Substitutions in a minibinder against a bacterial pyridoxamine 5'-phosphate oxidase putative domain-containing protein

Target sequence: MKLTDEMKNVLKVGSDNSVVTYITTSSCDGSCNVHLQPYTDVYKDEFIFAPDLFAQKTKININENRLAVLTIAHPSEGKTWAFRGPCNLIQWGHPPKFNFHGVTAGDVLEKWGDWGSLESFDSVDDDIKPKAIGQRGVFVLKVEEVYSYKADESGSKIL

Starting 90-residue binder: HLSLSSKAAKQRLFQELFQAAQDLLAEFLEENGLSPDEPLSEEEEEDARDFMWDRMAEVIEESGYDPEKLEPIVMGMLEQMLEMRRAARQ

Predicted complex (target, then binder):
């Protein structure tokens, strides 16, 4: 699926204080986990990259069933966007043959090499930033479905 | 009674709401004698959502925010959690 300019703009607003961004996953037994994801970016109009900020249950869930939803909510505007699809984690130290729907470890490093900038993690504790950048990884979400929820309409599907 | 103007305050509130939603779904299942391994009926999903919302609205109000203003976002999250649970169960 190819993300529109509007969807890409929504995804790049992650540094804006007007939004809440989070990732939702579930285990095979149906238990759910919701994890805050204040930083996202778009790759090739189809993928969302988000840093692994010490995710534990999210990582376990993705290894079990790989389905995730990344949601960007605008509390003050009553709008919510949800981006659903398969998700995988690439960790630093790189598996030799990582390939997720054509996205390689090299692609992630090239796009996110600048994630070493501490300014990209303004809301993250200074003690955590070097660990998040140097020791963790990146969630790669292939967007297959997009939903938009409005204040007066719950769960309206737009694709 | 309204503003989510501070990024830190917004993140703290939603972190608390996320944890509450996860805990409340487990609590709902236990209180109703439902196995986490079994699918919920349509009626049971409605009951779970109402149970969770009622208690999350209290968390929102105790945190100094207006539940009505956050309800669309939180209900969307609860519906998404239930859908993800449904999808995982096959």
């Amino acid at each position: 699926m190819k993300l529109t300019d509007e969807m890409k703009n929504v995804l790049k607003v992650g540094s804006d204080n007007s939004v809440v961004t989070y990732i939702t996953t579930s285990s095979c037994d149906g238990s759910c986990n919701v994890h805050l994801q204040p930083y996202t970016d778009v790759y090739k109009d189809e993928f969302i990259f988000a840093p692994d900020l010490f995710a534990q249950k999210t990582k376990i869930n993705i290894n079990e069933n790989r389905l995730a939803v990344l949601t960007i909510a605008h509390p003050s505007e009553g709008k919510t966007w949800a981006f659903r699809g398969p998700c995988n984690l690439i960790q630093w130290g790189h598996p030799p043959k990582f390939n997720f729907h054509g996205v390689t470890a090299g692609d992630v490093l090239e796009k996110w090499g600048d994630w070493g900038s501490l300014e990209s993690f303004d809301s993250v504790d200074d003690d955590i930033k070097p660990k998040a950048i140097g020791q963790r990884g990146v969630f790669v979400l292939k967007v297959e479905e997009v939903y938009s929820y409005k204040a007066d309409e719950s769960g309206s599907k737009i694709l | 009674h309204l503003s989510l103007s501070s990024k830190a305050a917004k993140q703290r509130l939603f972190q608390e709401l996320f944890q509450a939603a996860q805990d409340l779904l487990a609590e709902f299942l236990e209180e109703n004698g439902l196995s986490p391994d079994e699918p919920l009926s349509e009626e049971e999903e409605e009951d779970a959502r109402d149970f969770m919302w009622d208690r999350m609205a209290e968390v929102i109000e105790e945190s100094g925010y207006d539940p009505e203003k956050l309800e669309p976002i939180v209900m969307g999250m609860l519906e998404q959690m239930l859908e993800m649970r449904r999808a995982a169960r096959q």

All structures and binding effects described here come from computation, not from measurement.

The first mutant, Gln22Asn/Arg89Leu, is predicted to bind far better than the starting design, which the model cannot place reliably. Asn22, in the binder's first helix, hydrogen-bonds to the target's Asn33 and the backbone of Val34. Leu89, in the third helix, rests against the target's Asp29 and Gly30. A short amide suits polar groups along a strand, and leucine can cover exposed backbone, but either substitution could be responsible. Both are kept, making this the current lead.

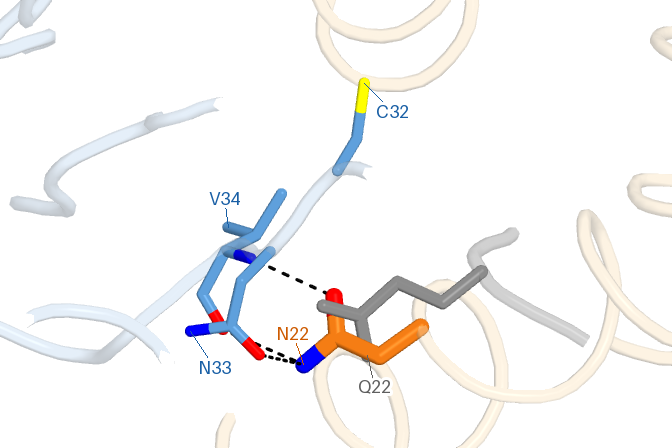
Gln22Asn near target Cys32, Asn33 and Val34, with the old side chain gray, the new one orange and target residues blue. Here and below, any dashes link polar atoms that lie close in one sampled model; a bond that most other predictions lack is treated as absent in the text.

With Ala26Arg/Gln80His, predicted affinity falls sharply and the binder no longer has a dependable placement. Ala26, in the first helix, has no consistent target contact in the current lead. Gln80, in the third, hydrogen-bonds to the target's Thr24 and Thr71 and touches Val69. That makes position 80 the likelier culprit, though the pair cannot establish it.

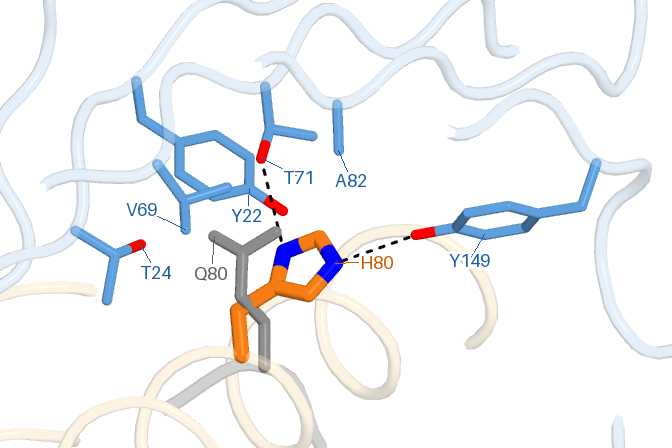
Gln80His near target Thr24, Val69, Thr71 and Tyr149.

Gln80His alone is also predicted to bind much worse. The histidine still touches the target's Val69 and hydrogen-bonds to Tyr149, but both threonine hydrogen bonds are gone, while binder Lys7 picks up target Asp16. A rigid ring probably cannot reach the hydroxyls as glutamine's flexible amide does.

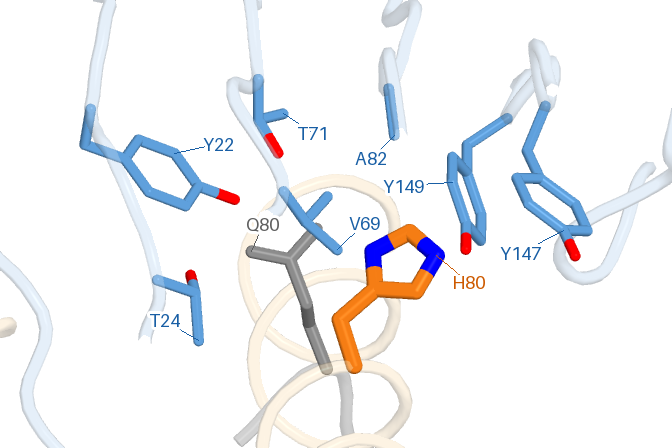
Gln80His near target Tyr22, Thr24, Thr71 and Tyr149.

Phe14Val/Arg85Gln is far less likely to bind, by the model, and finds no convincing position on the target. In the current lead, first-helix Phe14 covers the target's Val20, and third-helix Arg85 lies against Gly30. Both replacements are shorter and may fail to reach, but their effects cannot be separated.

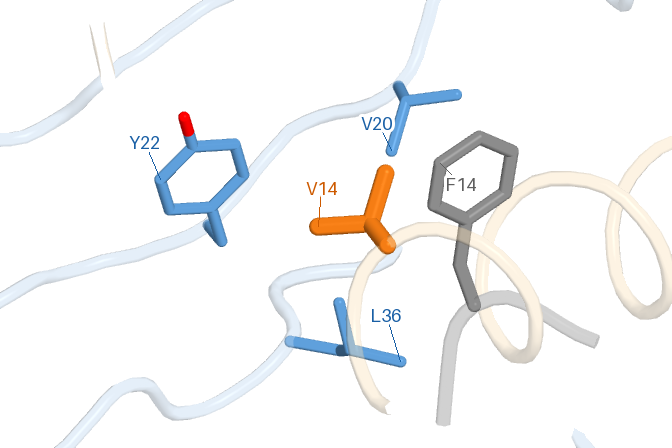
Phe14Val near target Val20, Tyr22 and Leu36.

For Phe18Tyr/Arg85Pro, predicted affinity drops steeply, again leaving the placement uncertain. Phe18, in the first helix, normally sits among the target's Tyr22, Val34, His35 and Leu36. Tyrosine adds a hydroxyl to this largely nonpolar patch, while proline removes the arginine beside target Gly30 and tends to disrupt helices. Either could do the damage.

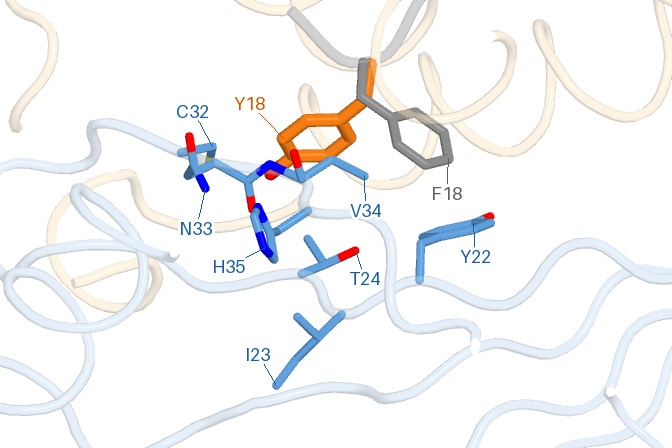
Phe18Tyr, overlaid on the earlier design's pose, near target Tyr22, Val34 and His35.

Ser5Asp/Gln11Glu leaves predicted affinity about the same. Ser5, in a binder loop, has no regular partner, and its replacement only grazes the target's Asn17. Glu11, in the first helix, touches target Leu36 just as the similarly shaped glutamine does. The added negative charges seem tolerated, but neither is kept.

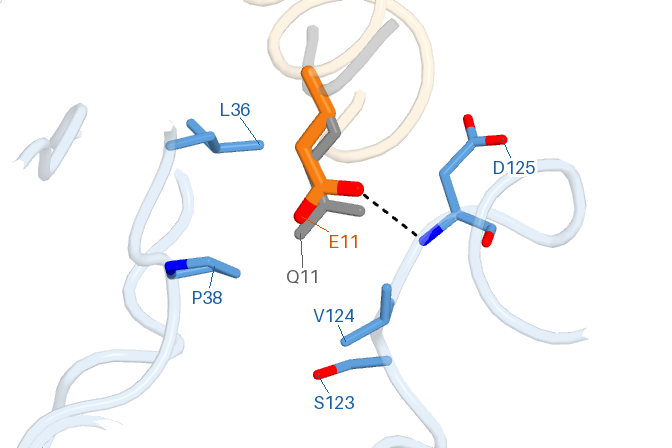
Gln11Glu near target Leu36, Pro38 and Asp125.

The mutant Lys7Gln/Phe18Pro is predicted to bind worse. Position 7, in the first helix, loses its contact with the target's Asn17, and Pro18 retains only Val34 from the patch that phenylalanine covers. Reduced coverage and a strained helix are plausible causes, though the lost lysine may contribute.

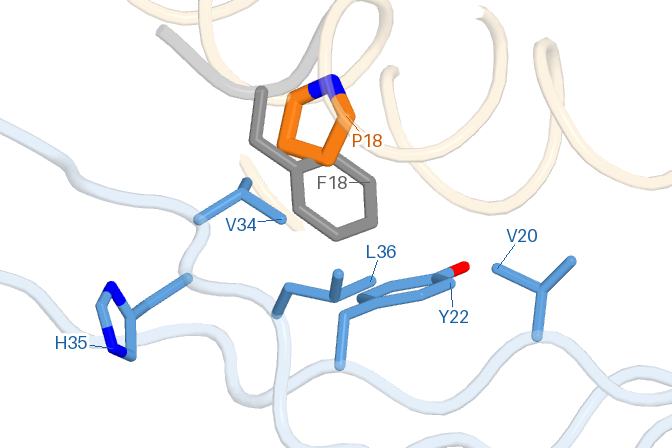
Phe18Pro near target Tyr22, Val34, His35 and Leu36.

Glu79Tyr lowers predicted affinity a great deal. The glutamate, in the third helix, has no lasting contact, whereas tyrosine reaches the target's Tyr149 and hydrogen-bonds to Ser154. Meanwhile, binder Phe18 loses target His35 and Leu36, and binder Asn22 loses its hydrogen bond to Asn33. The new contacts may shift the binder at the expense of more valuable ones.

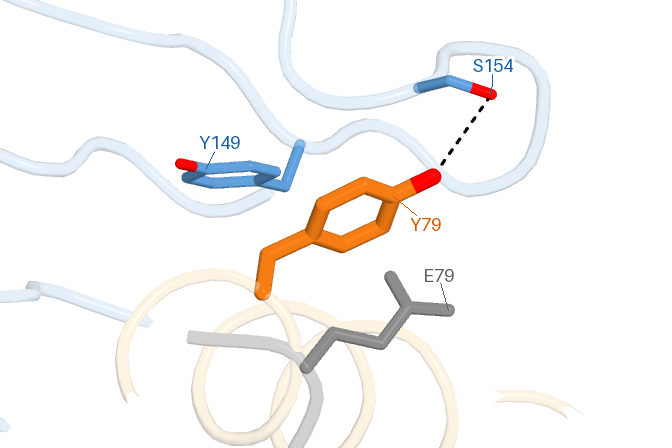
Glu79Tyr near target Tyr149 and Ser154.

Gly76Leu is predicted to bind better. Glycine offers the target nothing at this third-helix position, while leucine nestles against its Thr80 and Tyr149. Leucine probably helps by covering nonpolar surface, and it also favors a helix more than glycine does. Binder Gln80 gives up target Thr24 and Val69 and gains a hydrogen bond to Tyr22, keeping the one to Thr71, so Thr24 appears dispensable as its partner. This mutant becomes the current lead.

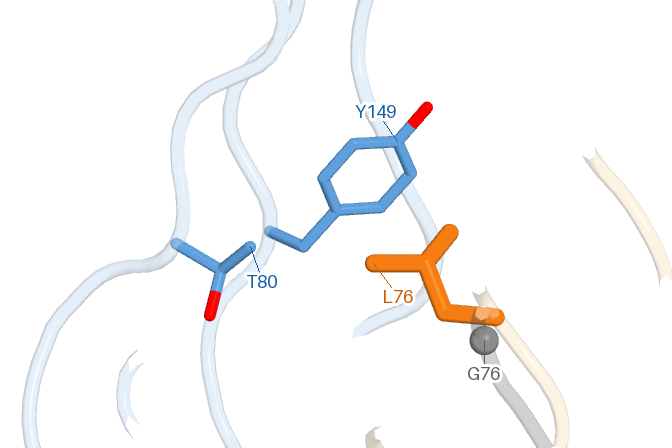
Gly76Leu near target Thr80 and Tyr149.

By the model, Lys7Glu/Met81Phe is less likely to bind. Lys7 now hydrogen-bonds to the target's Asn17 and the Ser15 backbone, whereas glutamate only touches Asn17. In the third helix, Met81 spans target Cys32 and Val34, but the stiffer phenylalanine keeps only Cys32. Binder Asn22 also loses target Asn33, and binder Phe18 loses His35. A new hydrogen bond from binder Gln15 to the target's Leu36 backbone apparently does not compensate, and either substitution could be at fault.

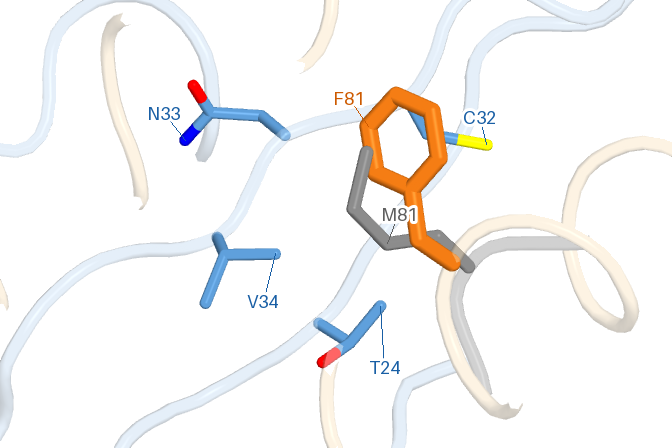
Met81Phe near target Cys32, Asn33 and Val34.

Arg12Met/Glu83Lys brings a large fall in predicted affinity. First-helix Arg12 forms a salt bridge with the target's Asp125, and third-helix Glu83 forms one with its Arg84. Neither replacement holds a contact, and binder Lys7 no longer leans on target Asn17. Lys83 may also be repelled by the arginine, but the pair does not show which change matters more.

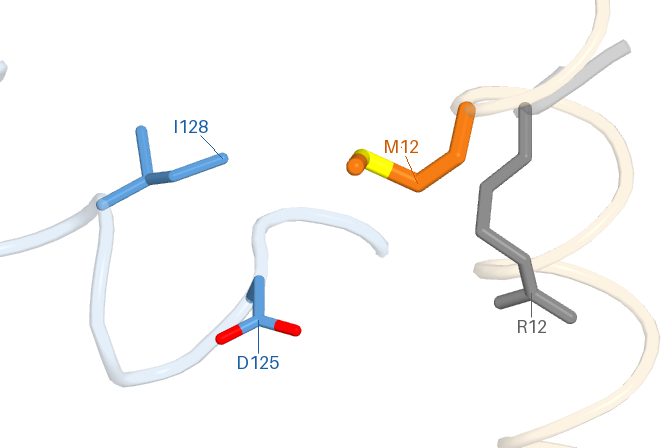
Arg12Met near target Asp125 and Ile128.

Predicted affinity falls with Gln15Asn/Asn22Glu. In the first helix, Gln15 rests on the target's Leu36, which the shorter asparagine hardly reaches. Glu22 keeps a hydrogen bond to the target's Val34 backbone but loses the one to Asn33, perhaps because it is longer and lacks the amide donor. Both losses could contribute.

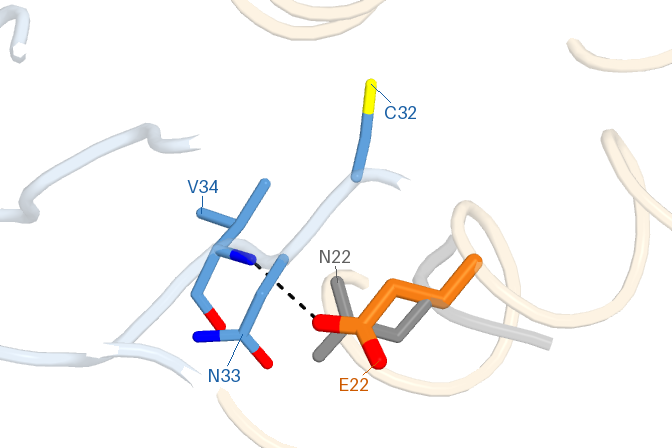
Asn22Glu near target Cys32, Asn33 and Val34.

Glu79Tyr, this time on the lead carrying Leu76, is predicted to bind worse. Neither glutamate nor tyrosine holds a target contact here, so the contacts do not explain the decline.

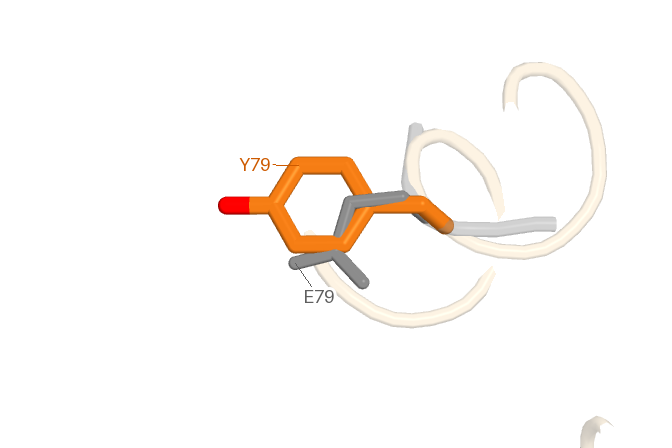
Glu79Tyr, with no target residue near enough to be drawn.

Met77Arg/Glu83Leu is much less likely to bind, by the model, and has no trustworthy placement. Met77, in the third helix, lies against the target's Tyr22 and Val34, where burying an arginine's charge would probably be costly. Leu83 also cannot form the salt bridge to target Arg84, so there are reasons to suspect both.

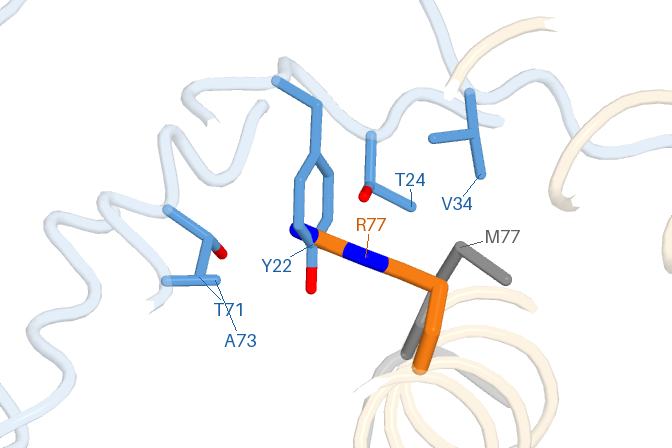
Met77Arg, overlaid on the earlier design's pose, near target Tyr22, Val34 and Thr71.

Asn22Lys makes predicted affinity fall. Lysine hydrogen-bonds to the target's Asn33 and touches Cys32, but misses the Val34 backbone, and binder Phe18 loses target His35. Glutamate and lysine each preserve only part of asparagine's bonding, which suggests that this site prefers a short side chain that can both donate and accept.

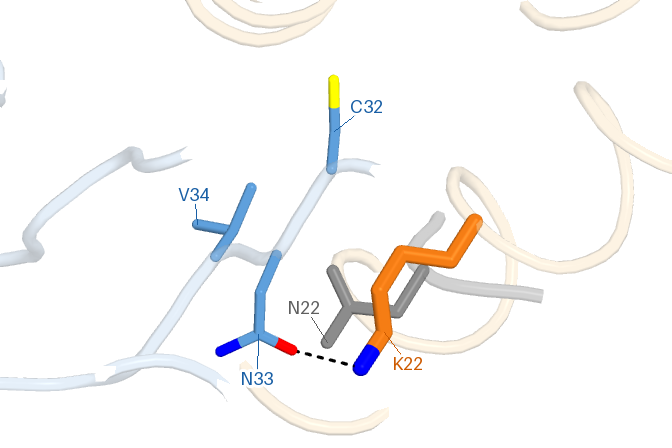
Asn22Lys near target Cys32, Asn33 and Val34.

Arg12Ala is predicted to bind about as well as the current lead and is not kept. The salt bridge to the target's Asp125 disappears, while binder Lys10 gains contact with target Val20. That bridge seems expendable, which points to Glu83Lys as the likelier cause of the Arg12Met/Glu83Lys result, although methionine at 12 is not tested alone.

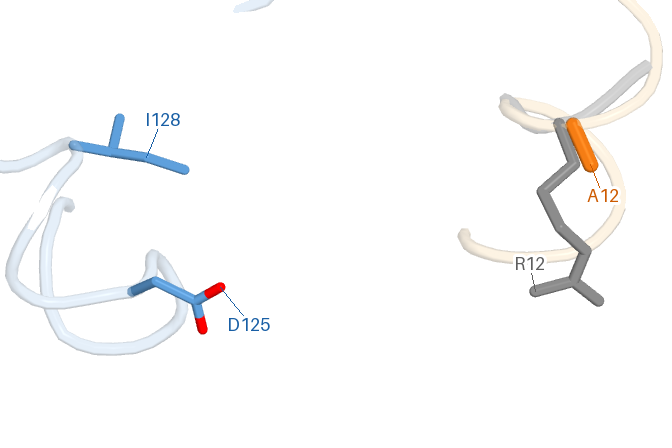
Arg12Ala near target Asp125 and Ile128.

With Lys7Arg/Leu29Ala, predicted affinity rises. Position 7 trades its hydrogen bonds to the target's Ser15 backbone and Asn17 for contact with Ser123. Position 29, in the first helix, has no consistent partner before or after. The contacts do not account for the gain, and neither substitution can claim it alone. Both enter the current lead.

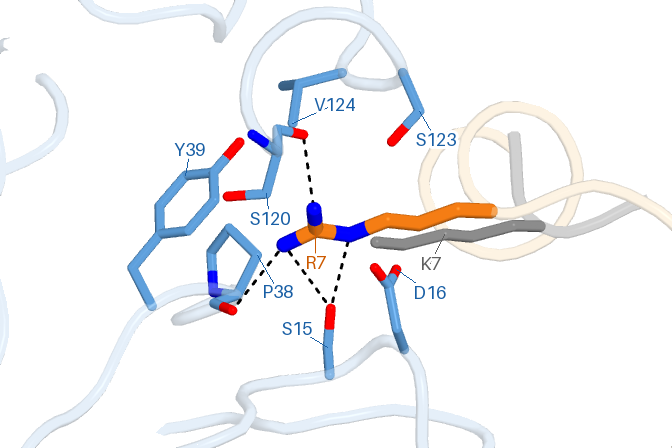
Lys7Arg near target Ser15, Asp16 and Ser123.

Lys10Trp/Phe18Ile is more likely to bind, by the model. Lys10, in the first helix, only brushes the target's Asp16, Ser18 and Val19, whereas tryptophan settles against Val20 and Pro75, nonpolar partners that suit its broad ring. Ile18 keeps target Val34 and Leu36 but gives up Tyr22 and His35. The tryptophan may drive the gain, but the pair shows only that an aromatic ring at 18 is not essential in this setting. Both are kept.

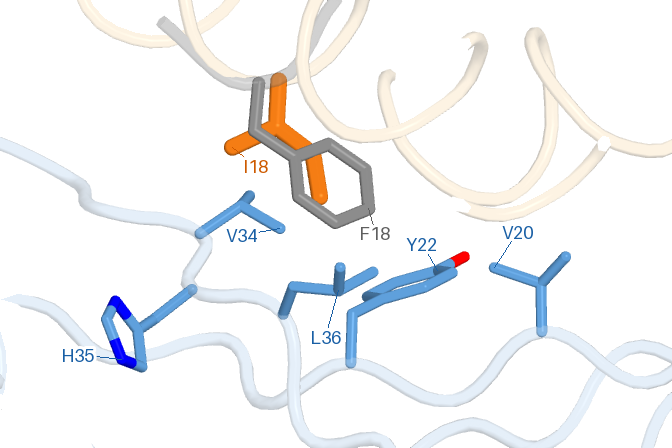
Phe18Ile near target Tyr22, Val34, His35 and Leu36.

That mutant, Lys7Arg/Lys10Trp/Phe18Ile/Gln22Asn/Leu29Ala/Gly76Leu/Arg89Leu relative to the start, is the best overall. It has a confidently modelled interface and is predicted to bind far better than the starting design.

Final sequence: HLSLSSRAAWQRLFQELIQAANDLLAEFAEENGLSPDEPLSEEEEEDARDFMWDRMAEVIEESGYDPEKLEPIVMLMLEQMLEMRRAALQ

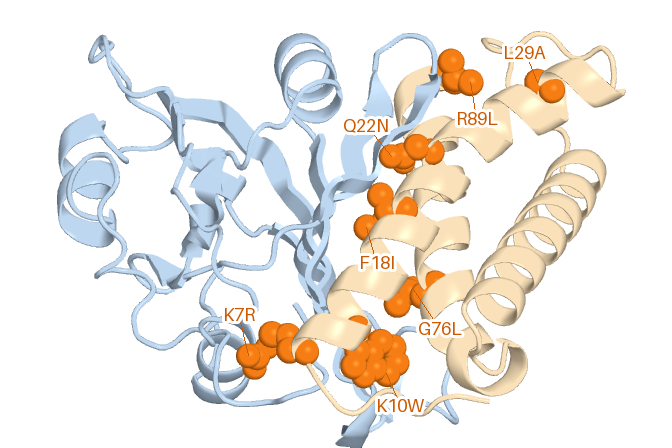
The whole final complex, with the target pale blue, the binder pale orange and side chains that differ from the start as orange spheres.

The predictions favor a binder that lays nonpolar side chains from its first and third helices across the target's strands. On the first helix, Trp10 meets target Val20 and Pro75, Phe14 meets Val20 and Tyr22, and Ile18 meets Val34 and Leu36. On the third, Leu76 covers target Thr80 and Tyr149, while flexible Met77 and Met81 share Val34. Binder Met84 lies along target Thr24, Thr25, Leu67 and Ala68, and Ile73 touches Ala73, though neither is varied. Arg85 and Leu89 finish the helix against target Gly30.

The favored polar residues are a short amide at binder position 22 for target Asn33 and the Val34 backbone, glutamine at 80 for Thr71, and probably an acid at 83 for Arg84. Binder Arg7 ends up hydrogen-bonding to the target's Asp16 and Asn17 backbone, while positions 5, 11 and 12 look more forgiving.

The predictions argue most directly against histidine at binder position 80, lysine at 22 and tyrosine at 79. With less certainty, since these come in pairs, they also disfavor proline within the helices, a small residue at 14, tyrosine at 18, a charge at 77, phenylalanine at 81 and loss of the acid at 83.